The target is a bacterial DNA-directed DNA polymerase, or one domain of it.

Target sequence: MSGRKIVHVDMDAFFASVEIRDHPSLRGKPVAVAYHGPRSVVTTASYEARAFGVHSALPLRMALQRCPGLIVVEPRMVVYREVSQQIQQVFHTYTDLVEMMSVDEAFLYLTNPL

Starting nanobody sequence (both chains are numbered sequentially): QVQLQESGGGLVQAGDSLRLSCAASGRTISDLDMGWFRQAPGKEREFVAASALVTMYVDSVKGRFTISRNNAKNTVYLQMNSLKPEDTAVYYCVAGEPGFLPGVLEPSGYDYWGQGTQVTVSS

The predicted pose of the binder on its target:
Amino acid sequence: MSGRKIVHVDMDAFFASVEIRDHPSLRGKPVAVAYHGPRSVVTTASYEARAFGVHSALPLRMALQRCPGLIVVEPRMVVYREVSQQIQQVFHTYTDLVEMMSVDEAFLYLTNPL
Amino acid sequence: QVQLQESGGGLVQAGDSLRLSCAASGRTISDLDMGWFRQAPGKEREFVAASALVTMYVDSVKGRFTISRNNAKNTVYLQMNSLKPEDTAVYYCVAGEPGFLPGVLEPSGYDYWGQGTQVTVSS
């Protein structure tokens, strides 16, 4: 067990981070990734939006109520899958022990320090 | 060129909370990977947390520490809850150019370092 380090990867803001990377005009602004519609929920939120209590699984209507300046962008799932694959390839350069728990959480079991 | 100034360190008892702040100047932090490292006496610098394309925490602080940003104030925070004596260290705010994950876990992935703020947790 000595020499093994565990790093928790929180991908909760991942979709929003990708959108901000690709659209620099969103930097510093409250952003939520969500499909439009009366039953829509927030998929993920930027850190600025989280300061208003906007988080994943929050109904979009409530998010707009809590954060009137919220910018809503629709998910680009093909892009997210491509970026996630690139991230996973980088993880595997450090360890074979990558455990994907969900879309928004992973564990890296680092047996050789970085 | 980026300058980082940490604040909020101090002496607390086990179980207490502290919030570290890191004020940045020279560039907007929205354009940067941001993080925290710590160094206990006689030890190497240890990764604590990063706010980059993904958010990352070392296992020993997951669930107790939260990294966050206020881009309007150009400031990064580390909220430290349920502090333990083993959290005693100098905490460094760090900033680097956006990159893939290997750089955010290593000190060499960050070009800019604050002077550090001491956190001491007594039992």

All structures and effects of sequence changes described here are computed predictions, not measurements.

The first mutant is M56L/P102K. In the starting binder, Met56 of CDR2 lies against target strand residues Val7 and Val9, and Pro102 of CDR3 against helix residues Val90 and Tyr94. With both edits, the predicted association with the target improves greatly, and this becomes the best design so far. Leu56 keeps both valine contacts, while Lys102 keeps only Val90. The binder's Gly103 and Val104 gain backbone hydrogen bonds to Tyr94 and its Phe100 reaches Val83, although its Lys62 loses a salt bridge to target Glu105. Removing the rigid proline may let CDR3 settle against the helix, but this mutant alone cannot separate the edits.

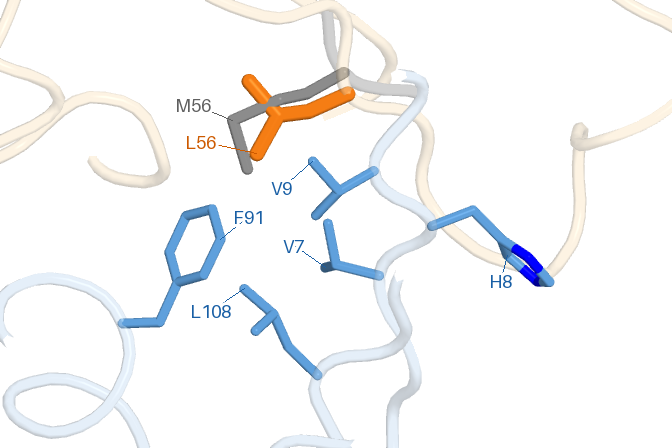
M56L near target Val7, Val9 and Phe91, with the old side chain in gray, the new one in orange and target residues in blue. In every panel, a dashed line is a polar contact in that particular model; the text goes by what most predictions agree on, which may be fewer bonds.

L53G removes a CDR2 side chain that contacts target Ser17, Val18 and Ile87. Carrying L53G, the binder is predicted to attach less firmly, and the edit is dropped. Gly53 retains the leucine's backbone hydrogen bond to Ser17 but none of its packing, which suggests that this largely nonpolar patch needs a side chain to cover it.

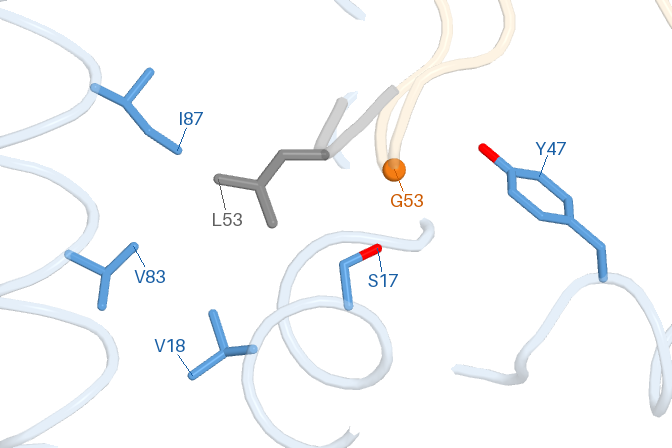
L53G with target Ser17, Val18 and Ile87.

V54T alters the next CDR2 residue, which rests against target Val9 and Met11. With V54T, the modelled complex seems more loosely bound, so valine stays. Thr54 has nearly the same shape and touches the same residues. The likely cost is chemical: a hydroxyl replaces a methyl group among nonpolar neighbours and gains no hydrogen bond to the target.

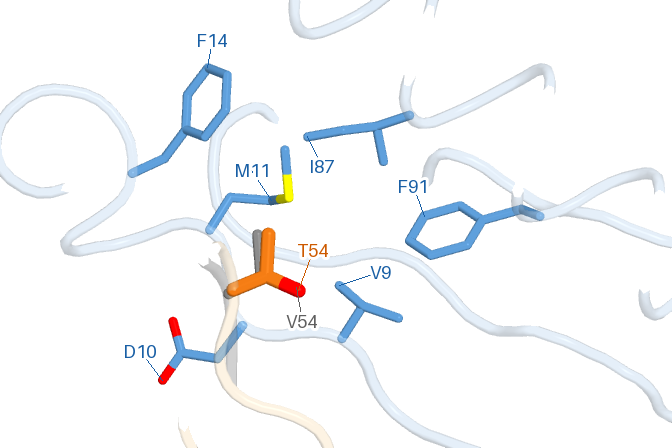
V54T with target Val9, Met11 and Phe14.

L56M restores the original methionine where Leu56 contacts target Val7 and Val9. With L56M, predicted binding holds steady, and leucine is retained. Met56 touches both valines and also Phe91, while binder Arg69 gains contact with target Tyr47. Either hydrophobic side chain appears to serve, which points to P102K as the main source of the first mutant's gain.

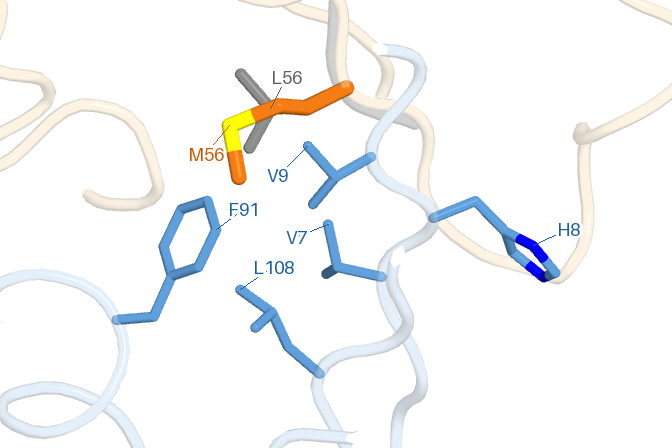
L56M with target Val7, Val9 and Phe91.

D59S changes a CDR2 aspartate that pairs its backbone with target Ile6, touches Ile6 and His8, and hydrogen-bonds to His8. By the model's reckoning, this mutant binds about as well as the best design so far, which stays unchanged. Ser59 loses His8 but keeps the backbone pairing and adds a hydrogen bond to the Ile6 backbone. The pairing may matter more than the side chain, or the new bond may offset the loss.

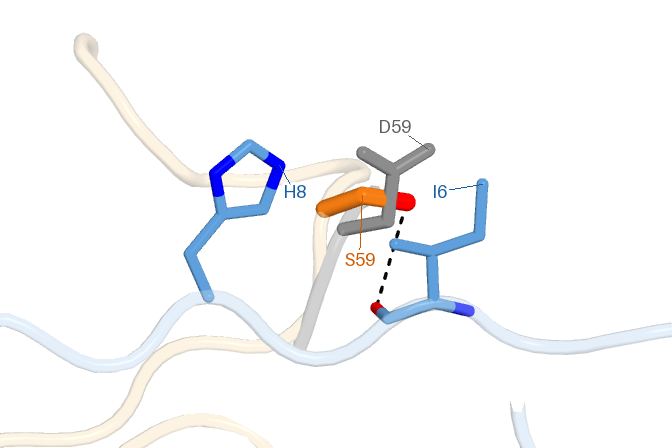
D59S with target Ile6 and His8.

S30T enlarges a CDR1 residue that only grazes target loop residues Arg27 and Gly28. With S30T, the predicted association seems to hold, and the edit is not adopted. Thr30 is just as peripheral, so the added methyl probably has little to act on. Binder Leu53 loses contact with Val18, at no evident cost.

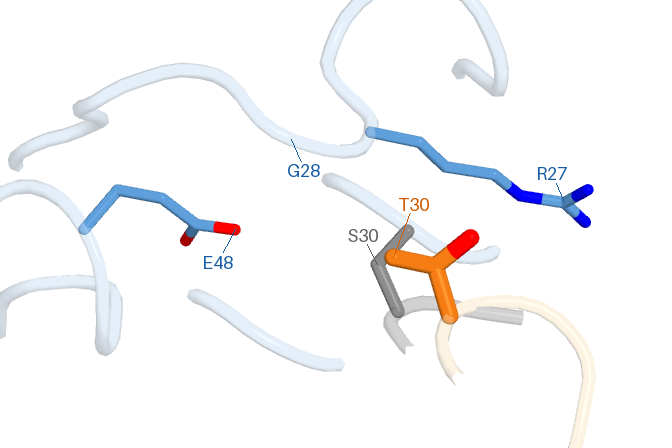
S30T with target Arg27 and Gly28.

F100E puts an acid in CDR3 where Phe100 lies along target helix residues Val83, Gln86 and Ile87. Carrying F100E, the binder is expected to attach about as firmly, and phenylalanine stays for now. Glu100 gives up those contacts and forms a salt bridge with target Arg21. The charge pair plausibly compensates for the lost packing, so the aromatic ring appears dispensable.

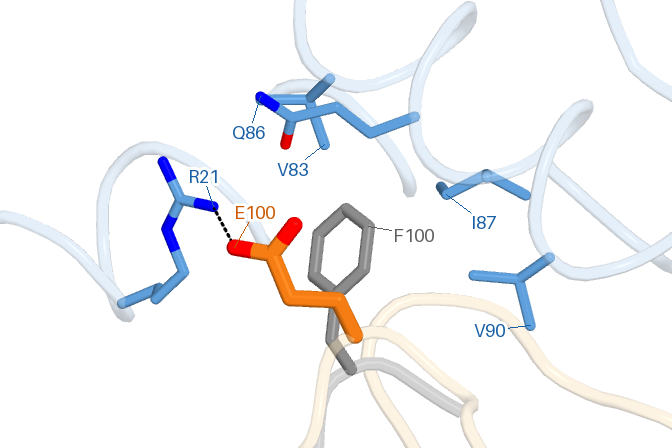
F100E with target Arg21, Val83, Gln86 and Ile87.

V104E replaces a CDR3 valine whose backbone hydrogen-bonds to target Tyr94. With V104E, the modelled complex seems far more loosely bound, and the edit is discarded. Glu104 loses that bond and only brushes Tyr94; binder Leu101 gains Val90, while Leu53 loses Val18. A charge with no partner may unsettle the loop where it meets the helix.

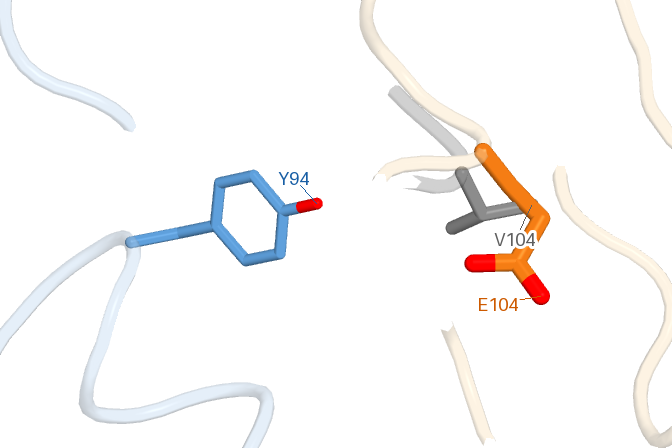
V104E with target Tyr94.

T55K changes a CDR2 threonine that pairs its backbone with target Asp10 and hydrogen-bonds to Tyr47. With T55K, predicted binding improves, and this mutant becomes the best design so far. Lys55 preserves the pairing and lies against Tyr47 instead of hydrogen-bonding to it. Its long aliphatic stem probably suits the aromatic ring. A positive charge near Asp10 could also help, though no salt bridge appears.

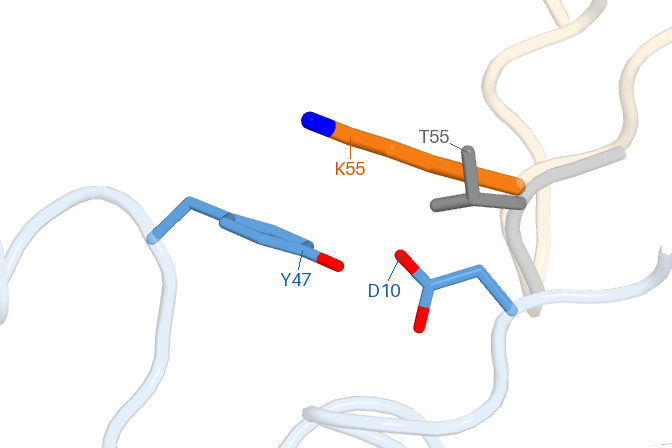
T55K with target Asp10 and Tyr47.

F100L returns to binder Phe100, which in this background touches target Val83, Gln86, Ile87 and Val90. By the model's reckoning, the F100L mutant is a stronger binder than the best design so far, and it takes over that place. Leu100 touches only Gln86, so its own contacts do not explain the gain. Elsewhere, binder Leu53 gains Phe14 and Leu105 forms a backbone hydrogen bond to Tyr94, suggesting that the smaller residue lets both loops seat better.

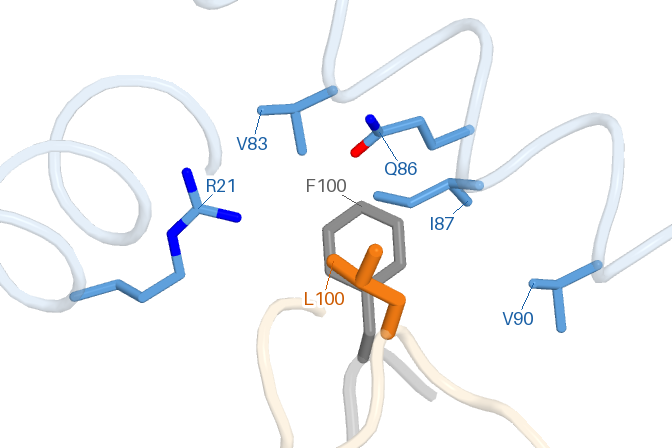
F100L with target Val83, Gln86, Ile87 and Val90.

L53W/V58L enlarges two CDR2 residues. Leu53 contacts target Phe14, Ser17, Val18, Arg21 and Ile87, whereas Val58 only skims Ile6, Val7 and His8. With this pair, the predicted association deteriorates sharply, and neither edit is kept. Trp53 retains the leucine's contacts and adds Val83, Leu58 reaches Lys5, and binder Lys55 and Leu100 also gain interactions. However, binder Asp59 loses its hold on His8, and Leu101 loses Ile87. The extra bulk may displace neighbouring residues, but the effect cannot be assigned to either edit.

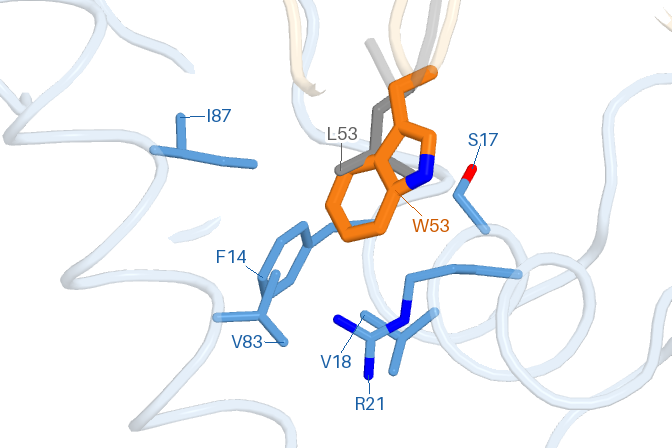
L53W with target Phe14, Ser17, Val18, Arg21, Val83 and Ile87.

V104W places a large aromatic residue where binder Val104 makes its backbone hydrogen bond to target Tyr94. Carrying V104W, the binder is predicted to attach much less firmly, so valine remains. Trp104 keeps the bond and reaches Ile87 and Phe91, but binder Leu101 loses those same residues and Gly103 loses its bond to Tyr94. The tryptophan apparently competes for space that Leu101 already fills well. Together with V104E, this suggests that the position suits a compact, uncharged residue.

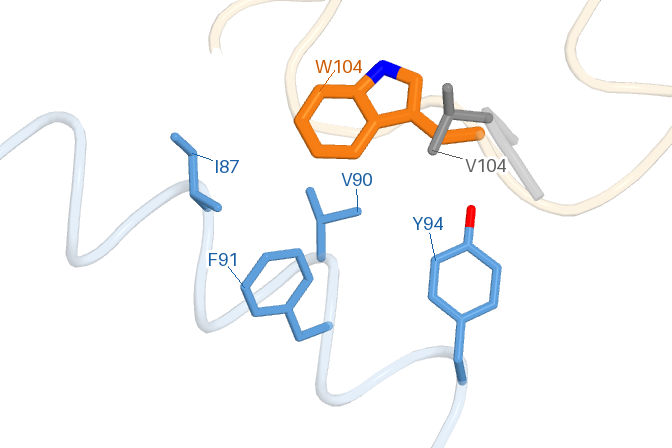
V104W with target Ile87, Phe91 and Tyr94.

L56G strips away the CDR2 side chain that covers target Val7 and Val9. With L56G, the modelled complex seems far more loosely bound, and the edit is dropped. Gly56 makes only marginal contact with His8 and Val9. The likely causes are an uncovered hydrophobic surface and a more flexible backbone in the segment that pairs with the target strand.

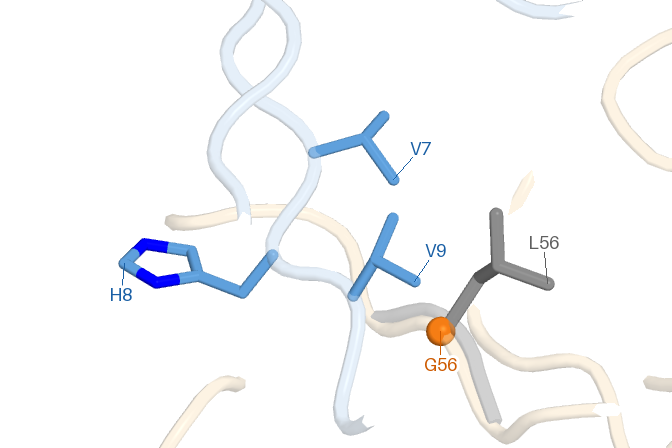
L56G with target Val7, His8 and Val9.

L56S/L100S substitutes serine for two binder leucines: Leu56, on target Val7 and Val9, and Leu100, on Gln86. With these edits, predicted binding weakens greatly, and both leucines stay. The model finds no reliable placement for the binder, so new contacts cannot be described. Loss of hydrophobic bulk at position 56 would fit the glycine result, although L100S may contribute.

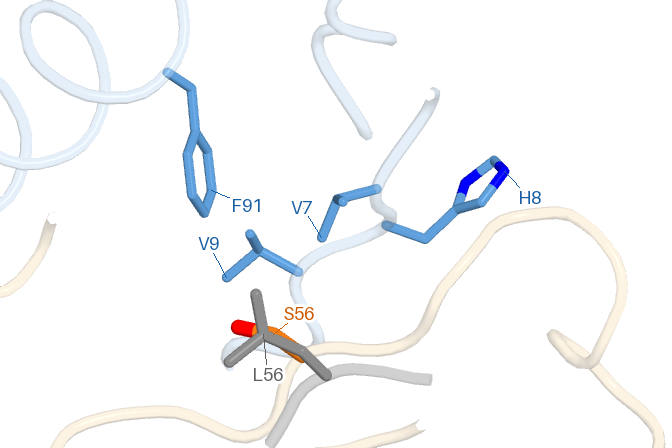
L56S with target Val7, Val9 and Phe91.

L56R/G103Q replaces binder Leu56, against target Val7 and Val9, and Gly103, whose backbone hydrogen-bonds to Tyr94. By the model's reckoning, this mutant is a far weaker binder than the best design so far, and it is set aside. Its position on the target is again too uncertain to interpret. Arginine would bring a charge onto a nonpolar surface, and glutamine could disturb a loop shape that relies on glycine; either or both may be responsible.

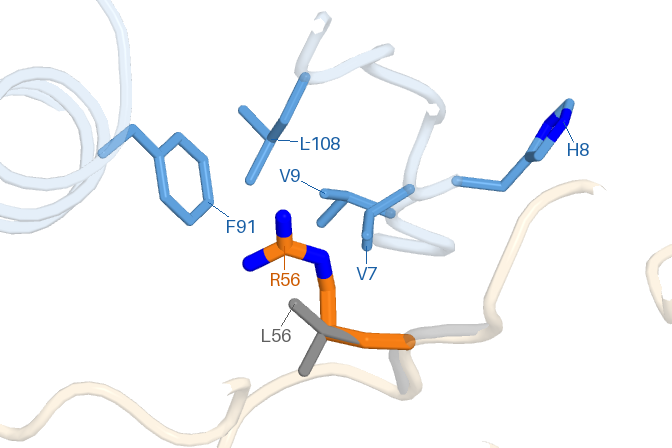
L56R, laid onto the earlier design's pose, with target Val7, Val9 and Phe91.

Y57N/L100D changes binder Tyr57, which pairs its backbone with target His8, and Leu100, which touches Gln86. With this pair, the predicted association deteriorates markedly, and neither edit is carried forward. Asn57 keeps the pairing, while Asp100 only brushes Val90. Binder Leu53 loses its bond to Ser17 and its contact with Arg21, and Leu105 loses its bond to Tyr94. Glutamate was tolerated at position 100, so charge alone is an unlikely explanation. The shorter aspartate forms no salt bridge with Arg21, and losing the tyrosine ring may matter too, but the two effects are not separated.

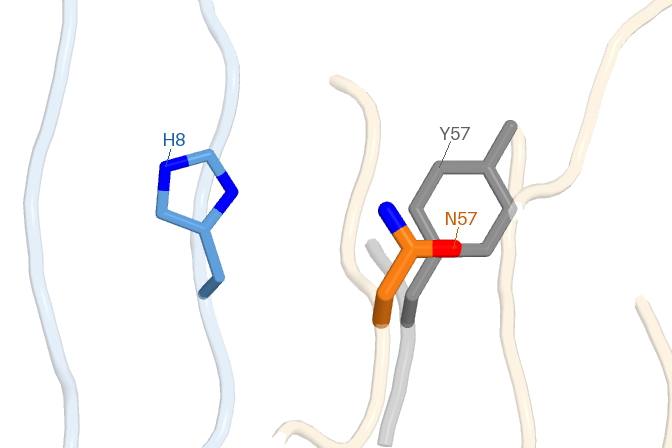
Y57N with target His8.

The best design overall carries T55K/M56L/F100L/P102K. It is predicted to bind far better than the starting nanobody, with a confidently modelled interface.

Final sequence: QVQLQESGGGLVQAGDSLRLSCAASGRTISDLDMGWFRQAPGKEREFVAASALVKLYVDSVKGRFTISRNNAKNTVYLQMNSLKPEDTAVYYCVAGEPGLLKGVLEPSGYDYWGQGTQVTVSS

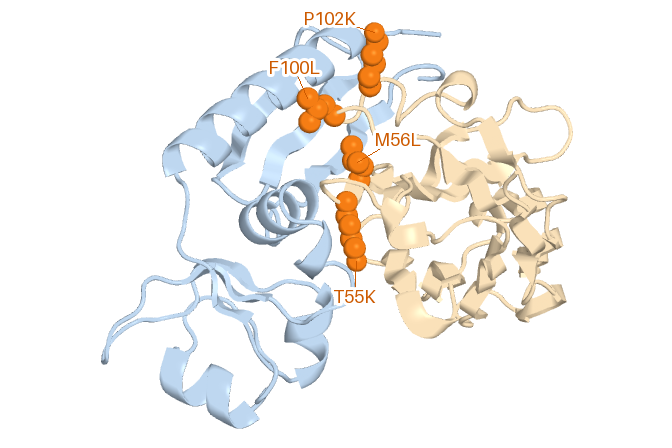
The final complex, with the target in pale blue, the binder in pale orange and the side chains that differ from the start as orange spheres.

The predictions favor a binder that pairs with the target's strand and covers the hydrophobic surface between that strand and the nearby helices. CDR2 residues 55, 57 and 59 supply backbone bonds to target Asp10, His8 and Ile6. Around them, the preferred side chains are leucine at 53, valine at 54, and leucine or methionine at 56, with lysine at 55 against target Tyr47. In CDR3, the predictions favor leucine over phenylalanine at 100, Leu101 on target Ile87 and Phe91, and lysine rather than proline at 102, in a loop whose backbone hydrogen-bonds to Tyr94. Salt bridges from binder Asp31 to Arg27 and Glu46 to Lys5 complete the interface, though neither was tested, and binder positions 30 and 59 tolerate the modest changes tried.

The predictions disfavor glycine at 53 or 56, a polar group at 54, and acidic or bulky residues at 104. Bulk at 53 and polar or charged residues at 56 are also suspect, though they were tried only alongside other edits. Added contacts do not appear to help when they displace ones that already fit.